Minibinder design against CutA

The target is the bacterial divalent-cation tolerance protein CutA.

Target sequence: MEYIIVFCTTDNKENAELIAHTLVKEKLAACTNIIPQINSIYTWKEQIVQDEELLLLIKTRKELFEEVKNRILSLHNYEIPEIISVNINDGSKSYLDWIKENTTKKDCL

Starting binder: GEEESRRLVAAALAEAVRVYEANGGDSAVALRFARENFREYLGPEVYKEFRRQLSRFLLEQLQ

Predicted structure:
Amino acid sequence: MEYIIVFCTTDNKENAELIAHTLVKEKLAACTNIIPQINSIYTWKEQIVQDEELLLLIKTRKELFEEVKNRILSLHNYEIPEIISVNINDGSKSYLDWIKENTTKKDCL
Amino acid sequence: GEEESRRLVAAALAEAVRVYEANGGDSAVALRFARENFREYLGPEVYKEFRRQLSRFLLEQLQ
Repeated sequence: MEYIIVFCTTDNKENAELIAHTLVKEKLAACTNIIPQINSIYTWKEQIVQDEELLLLIKTRKELFEEVKNRILSLHNYEIPEIISVNINDGSKSYLDWIKENTTKKDCL
Repeated sequence: GEEESRRLVAAALAEAVRVYEANGGDSAVALRFARENFREYLGPEVYKEFRRQLSRFLLEQLQ
């Protein structure tokens, strides 16, 4: 079983919370953390720009990435939001088991 | 002006809520309807505020 953290940014608290609550309720994520203030600094048309955003950290199973991505796309303010993931290389067994338990839909057993 | 923007957001929100309710309380349908019908019409700043209010409404339905 492989586990990931999915990173997603959005521009308002209401959208961040809508995404977070939906993913957890639908068992697409075991947990979603919301970091309420980040600065996004990047190059756009050869100029450095800065935006204030919120960052979502979504803990789930790797096999759910496409479903998580598609669900975020259906709920997100941006047409092309940032959605990327990293593997969780190590974690406590009890915590990783908890992720698995909370991302398994009952009616598929 | 600010009063006109507030009125436009309220009208767009009411329409998106009607779509939400007419489609069995489906957040994705309401958000797609909002994007397809209001993004270009409202312009970026008014649309952003409209989407913030719509997201708040949809979140309230989950809780």

All structures and binding effects here are computer predictions, not measurements.

The first step, R52N with L62S, brings a large decline in predicted affinity. In the starting binder, Arg52 lies against target Asn12 and Glu14, and Leu62 against target His21 and Thr22. The variant cannot be placed reliably on the target. Shortening both side chains may remove support at separate points along the binder's third helix.

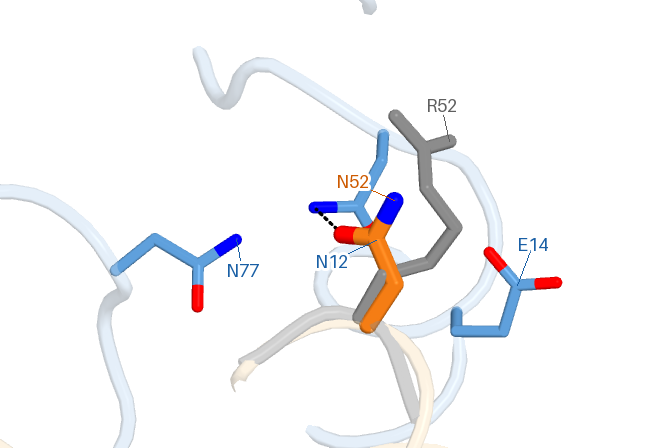
R52N near target Asn12, Glu14 and Asn77, with the old side chain gray, the new one orange and target residues blue. Dashes in these pictures mark polar contacts in a single prediction; a bond that most other predictions lack is treated as absent in the text.

The K48N and R52H variant is predicted to bind worse than the parent, the best design so far. Binder Asn48 only grazes target Asn12, whereas Lys48 rested on target Asp11. His52 hydrogen-bonds to target Asn12 and Glu14, but binder Arg39, Arg51 and Ser55 lose polar contacts, which may outweigh the gains.

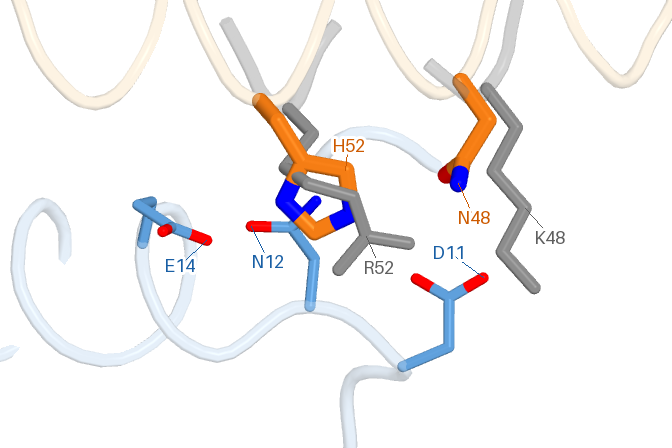
R52H and K48N near target Asp11, Asn12 and Glu14.

Against the parent, L31T, R39Y and R52H together likely win on binding, and all three carry forward. In the binder's second helix, Thr31 trades leucine's contact with target Leu75 for a hydrogen bond to the target Ser74 backbone. Loop residue Tyr39 gives up arginine's salt bridge to target Glu79, and His52 hydrogen-bonds to target Asp11. Binder Arg35 now bonds to the backbone of target Leu73, His76 and Tyr78, a plausible source of the gain, though no single mutation can be credited.

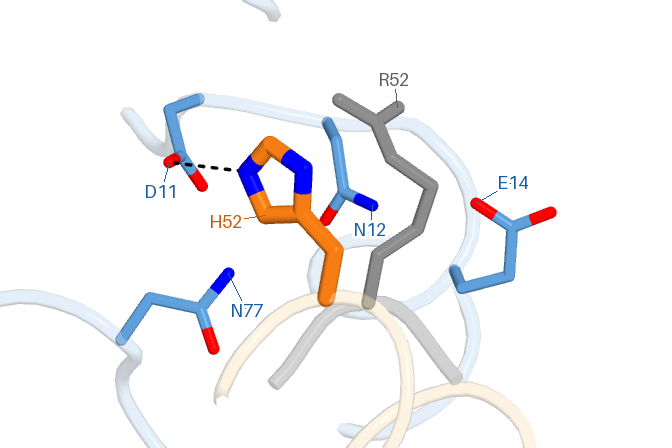
R52H near target Asp11, Asn12, Glu14 and Asn77.

With R51K and L58V, the complex is expected to be much less stable. In the parent, Arg51 bonds to the target His76 backbone and Leu58 sits on target Leu18. No dependable binding mode emerges for the variant. Lysine has fewer hydrogen-bond donors than arginine and valine has less reach than leucine, so either could be responsible.

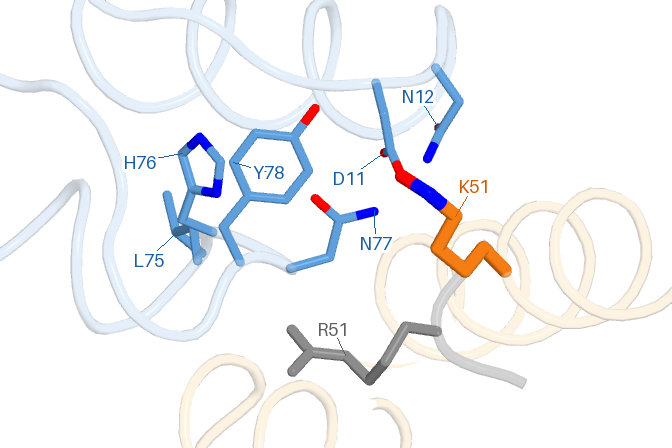
R51K near target Asp11, Asn12 and Leu75 through Tyr78.

Carrying A28I, the modelled complex appears far less stable than the parent. Binder Ala28 only brushes target Arg71 and Ser74, while isoleucine presses against both. Binder Arg35 gains a salt bridge to target Glu79 but loses its bond to the target Tyr78 backbone, and binder Thr31 stops packing against target Ser74. The extra bulk probably nudges the second helix out of position.

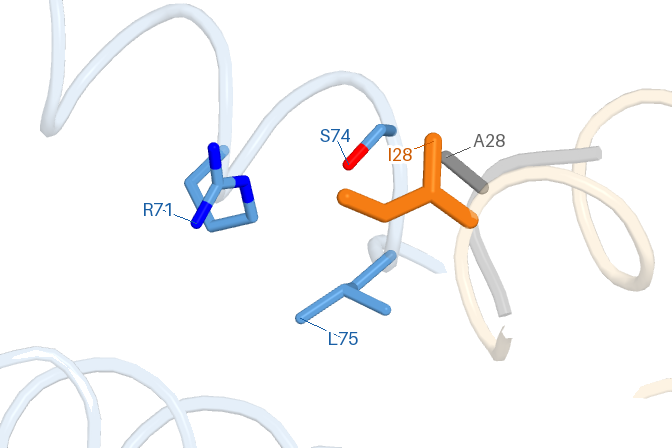
A28I near target Arg71, Ser74 and Leu75.

R35I with R56K appears to compromise predicted binding. Binder Lys56 keeps arginine's contact with target Glu14. Ile35 touches target Glu79, but its side chain cannot donate hydrogen bonds to the backbone of target Leu73, His76 and Tyr78, which makes it the likelier culprit.

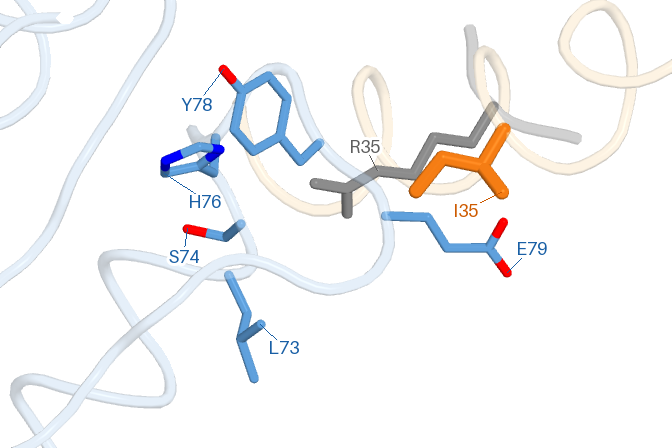
R35I near target Leu73, Ser74, His76, Tyr78 and Glu79.

Predicted affinity falls sharply with K48M, S55G and R56A. The parent's Ser55 hydrogen-bonds to target Asn15 and Asn77, its Arg56 lies on target Glu14, and its Lys48 is just within reach of target Asp11. The variant's placement is uncertain. It loses a hydroxyl and positive charges facing an acidic patch, and glycine may also loosen the helix.

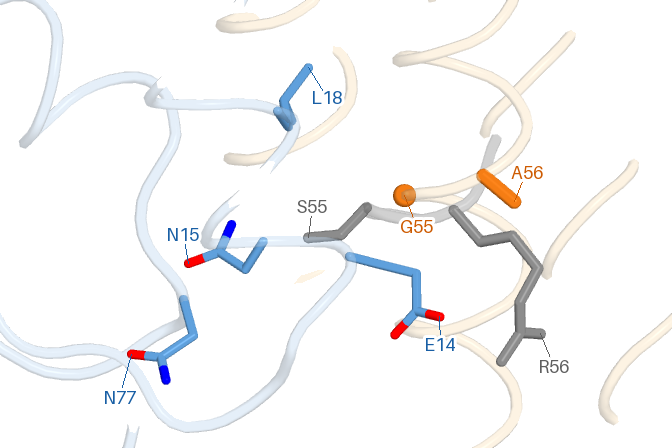
S55G and R56A near target Glu14, Asn15, Leu18 and Asn77.

The variant with R51I, H52Q and R56A is predicted to bind much worse. Binder Ile51 still touches target Asn77 but cannot bond to the target His76 backbone. Gln52 leaves target Asp11 and Asn12 for Glu14, which Ala56 also touches. Hydrogen bonds from binder Thr31, Arg35 and Ser55 disappear too, suggesting that the polar network suffers broadly.

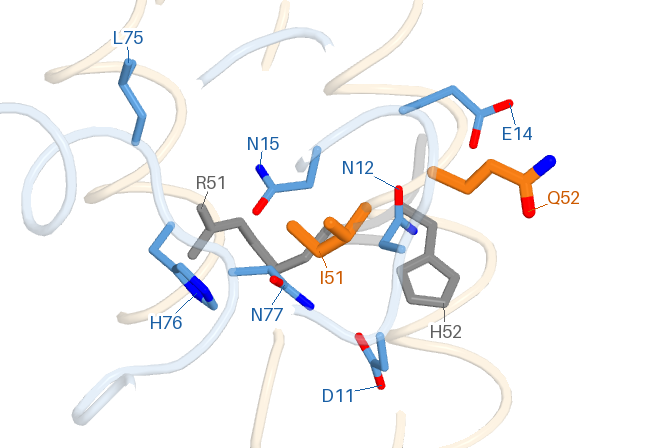
H52Q and R51I near target Asp11, Asn12, Glu14, Asn15 and Leu75 through Asn77.

Y39R, K48I and R56L likely lose to the parent on binding by a wide margin, and yield no reliable complex. Binder Tyr39 had no lasting target contact, and arginine was tolerated there at the start. Suspicion therefore falls on the hydrophobic replacements for binder Lys48 and Arg56, which face target Asp11 and Glu14.

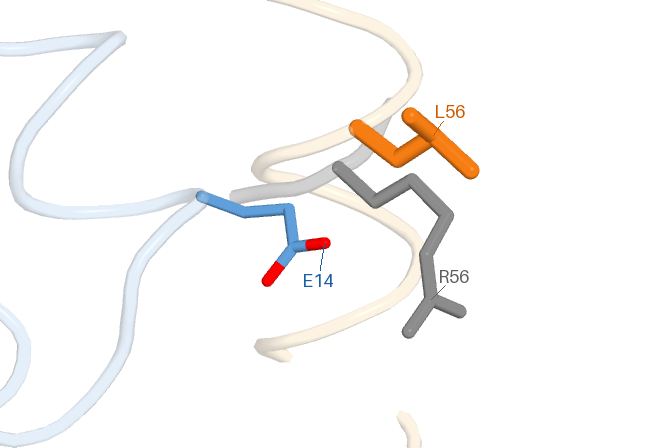
R56L near target Glu14.

If the binder acquires L62A, the complex is expected to be far less stable. Leu62, at the end of the third helix, covers target Leu18 and His21, while alanine holds no steady contact. As this mutation comes alone, it suggests that nonpolar bulk here is an important anchor.

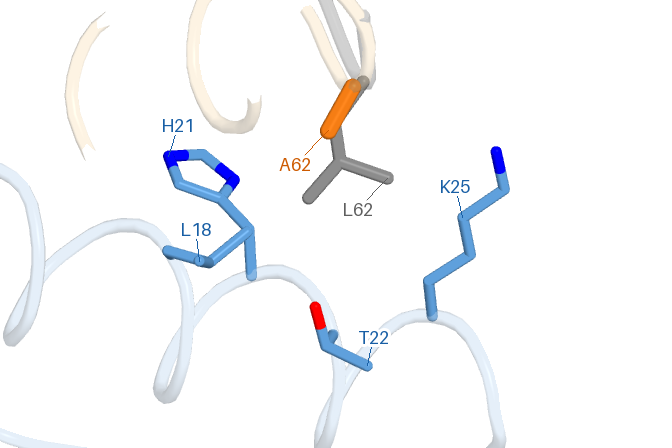
L62A near target Leu18, His21, Thr22 and Lys25.

With T31L and L58F, the modelled complex appears much less stable, and its geometry is unresolved. Leucine cannot make binder Thr31's hydrogen bond to target Ser74, but the starting design accommodated it. Binder Phe58 may instead be too large for the spot that Leu58 fills against target Leu18, though this step does not separate the mutations.

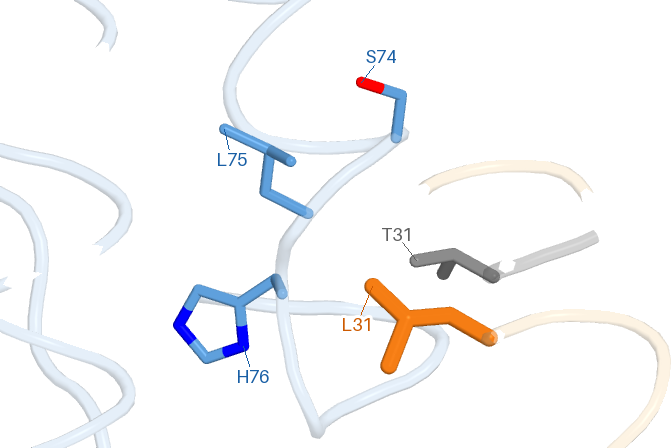
T31L near target Ser74, Leu75 and His76.

H52Y appears to weaken predicted binding severely. Binder His52 fits against target Asp11 and Asn12 and hydrogen-bonds to the aspartate, whereas the tyrosine variant finds no convincing placement. A long, rigid ring may not fit where a smaller ring or a flexible arginine does.

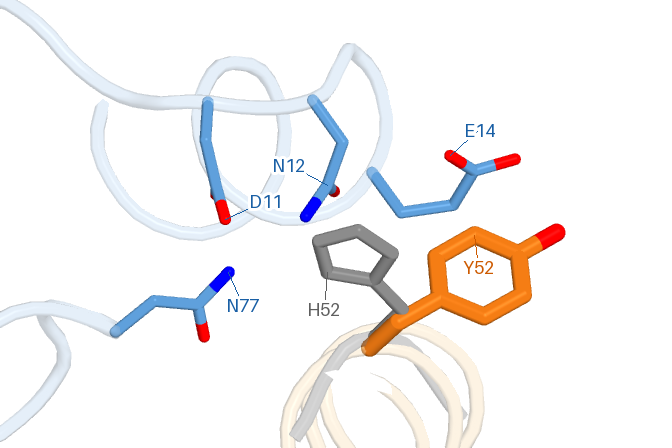
H52Y near target Asp11, Asn12, Glu14 and Asn77.

H52R with L62I improves predicted affinity, and this variant becomes the parent. The restored binder Arg52 gives up histidine's bond to target Asp11, lies against target Asn12 and forms a salt bridge with target Glu14. Ile62 keeps leucine's contact with target His21, and binder Lys48 settles onto target Asp11. Better charge pairing may outweigh the hydrogen bonds lost by binder Arg35 and Ser55, but isoleucine could also contribute.

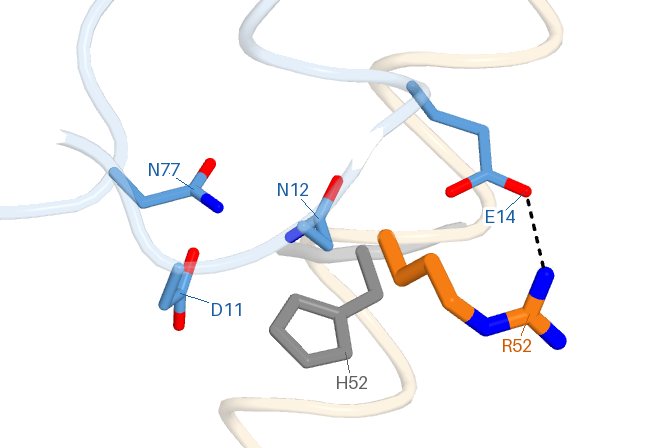
H52R near target Asp11, Asn12, Glu14 and Asn77.

The T31R, R56E and L59R variant is predicted to bind far worse, with no trustworthy position on the target. Binder Glu56 puts a negative charge where arginine paired with target Glu14. The new arginines add long, charged side chains where binder Thr31 met target Ser74 and Leu75, and where Leu59 covered target Glu17, Leu18 and His21. Any of these could disrupt the fit.

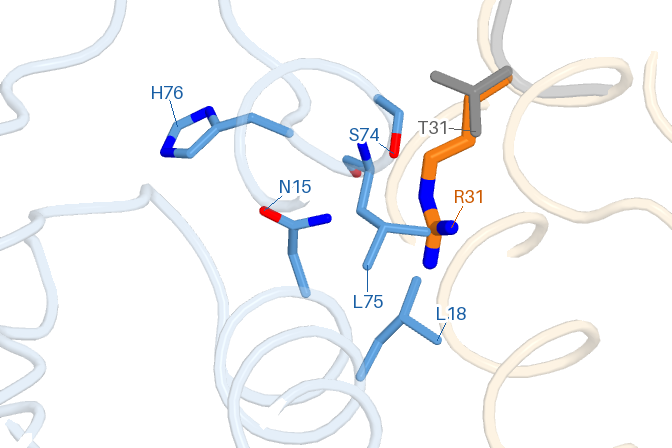
T31R laid onto the parent's pose, near target Asn15, Leu18, Ser74, Leu75 and His76.

T31V likely beats the parent on binding and is carried forward. Valine has nearly threonine's shape, with a methyl in place of the hydroxyl. Binder Val31 loses the hydrogen bond to the target Ser74 backbone and keeps the contact with target Leu75. A nonpolar match to that leucine seems to be worth more than the bond.

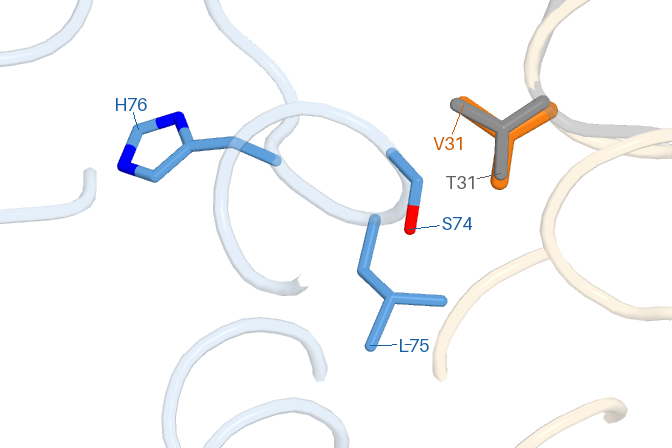
T31V near target Ser74, Leu75 and His76.

Given R35K, S55Y and I62V, the complex is expected to be much less stable. Binder Lys35 keeps the backbone bond to target His76 but not to Leu73, and Val62 still touches target His21 but not Thr22. Tyr55 spreads onto target Leu18 and Asn77, losing serine's bond to target Asn15. Binder Arg51 also loses its backbone bonds to target Leu75 and His76, perhaps crowded out by the ring.

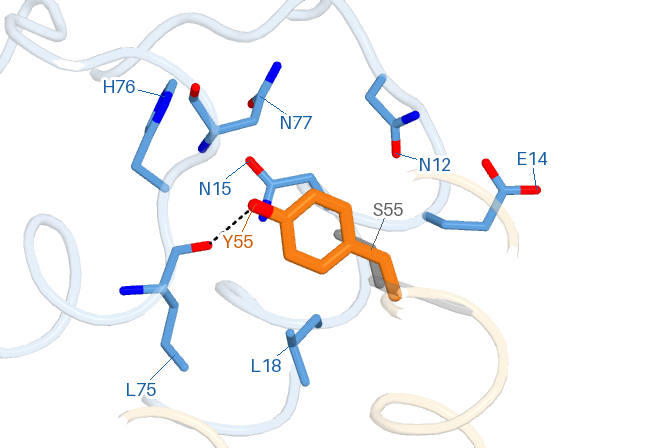
S55Y near target Asn12, Glu14, Asn15, Leu18 and Leu75 through Asn77.

Carrying I62A, the modelled complex appears far less stable than the parent. Binder Ile62 rests on target His21 and Thr22, while alanine only skims target Lys25, and binder Arg35 loses its bond to target Leu73. As with L62A, alanine seems too small to hold down this end of the helix.

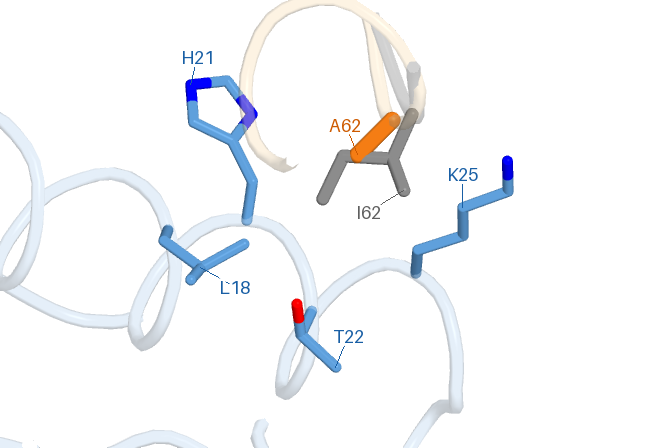
I62A near target Leu18, His21, Thr22 and Lys25.

R51Y with I62F appears to reduce predicted binding greatly. Binder Tyr51 keeps the backbone bonds to target Leu75 and His76 but loses arginine's hydrogen bonds to target Asn77. Phe62 extends beyond target His21 and Thr22 to Lys25, while binder Leu59 comes off target Leu18. The rings may prop the helix away, although the contacts do not fully explain so large a drop.

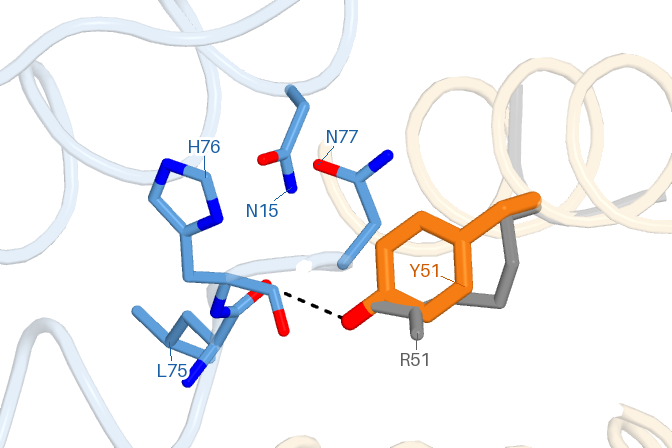
R51Y near target Asn15, Leu75, His76 and Asn77.

The best design overall is the one made by T31V. It differs from the start by L31V, R39Y and L62I, has a confidently modelled interface, and is predicted to bind far better.

Final binder: GEEESRRLVAAALAEAVRVYEANGGDSAVAVRFARENFYEYLGPEVYKEFRRQLSRFLLEQIQ

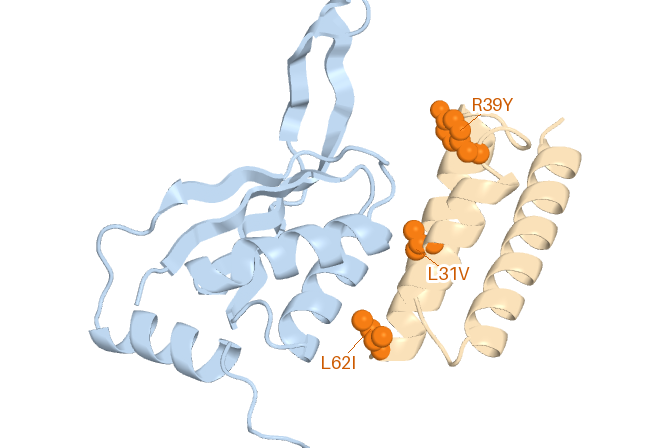
The final complex, with the target pale blue, the binder pale orange and side chains that differ from the start as orange spheres.

The predictions favor a binder that combines nonpolar packing with polar contacts to the target's loops. Medium-sized aliphatic side chains suit the helical surface: binder Val31 on target Leu75, Leu58 and Leu59 around target Leu18, and isoleucine or leucine at 62 on target His21. Arginines at binder positions 35 and 51 bond to the target backbone from Leu73 to Asn77. Binder Lys48, Arg52 and Arg56 supply positive charge near target Asp11 and Glu14, and a small Ser55 bonds to target Asn15. A salt bridge from binder position 39 seems dispensable.

The clearest things the predictions disfavor in the binder are isoleucine at 28, tyrosine at 52 and alanine at 62, each tested alone. Aromatic rings at 51, 55, 58 or 62, and loss of positive charge facing the acidic patch, also look unfavorable, though that evidence comes only from combined mutations.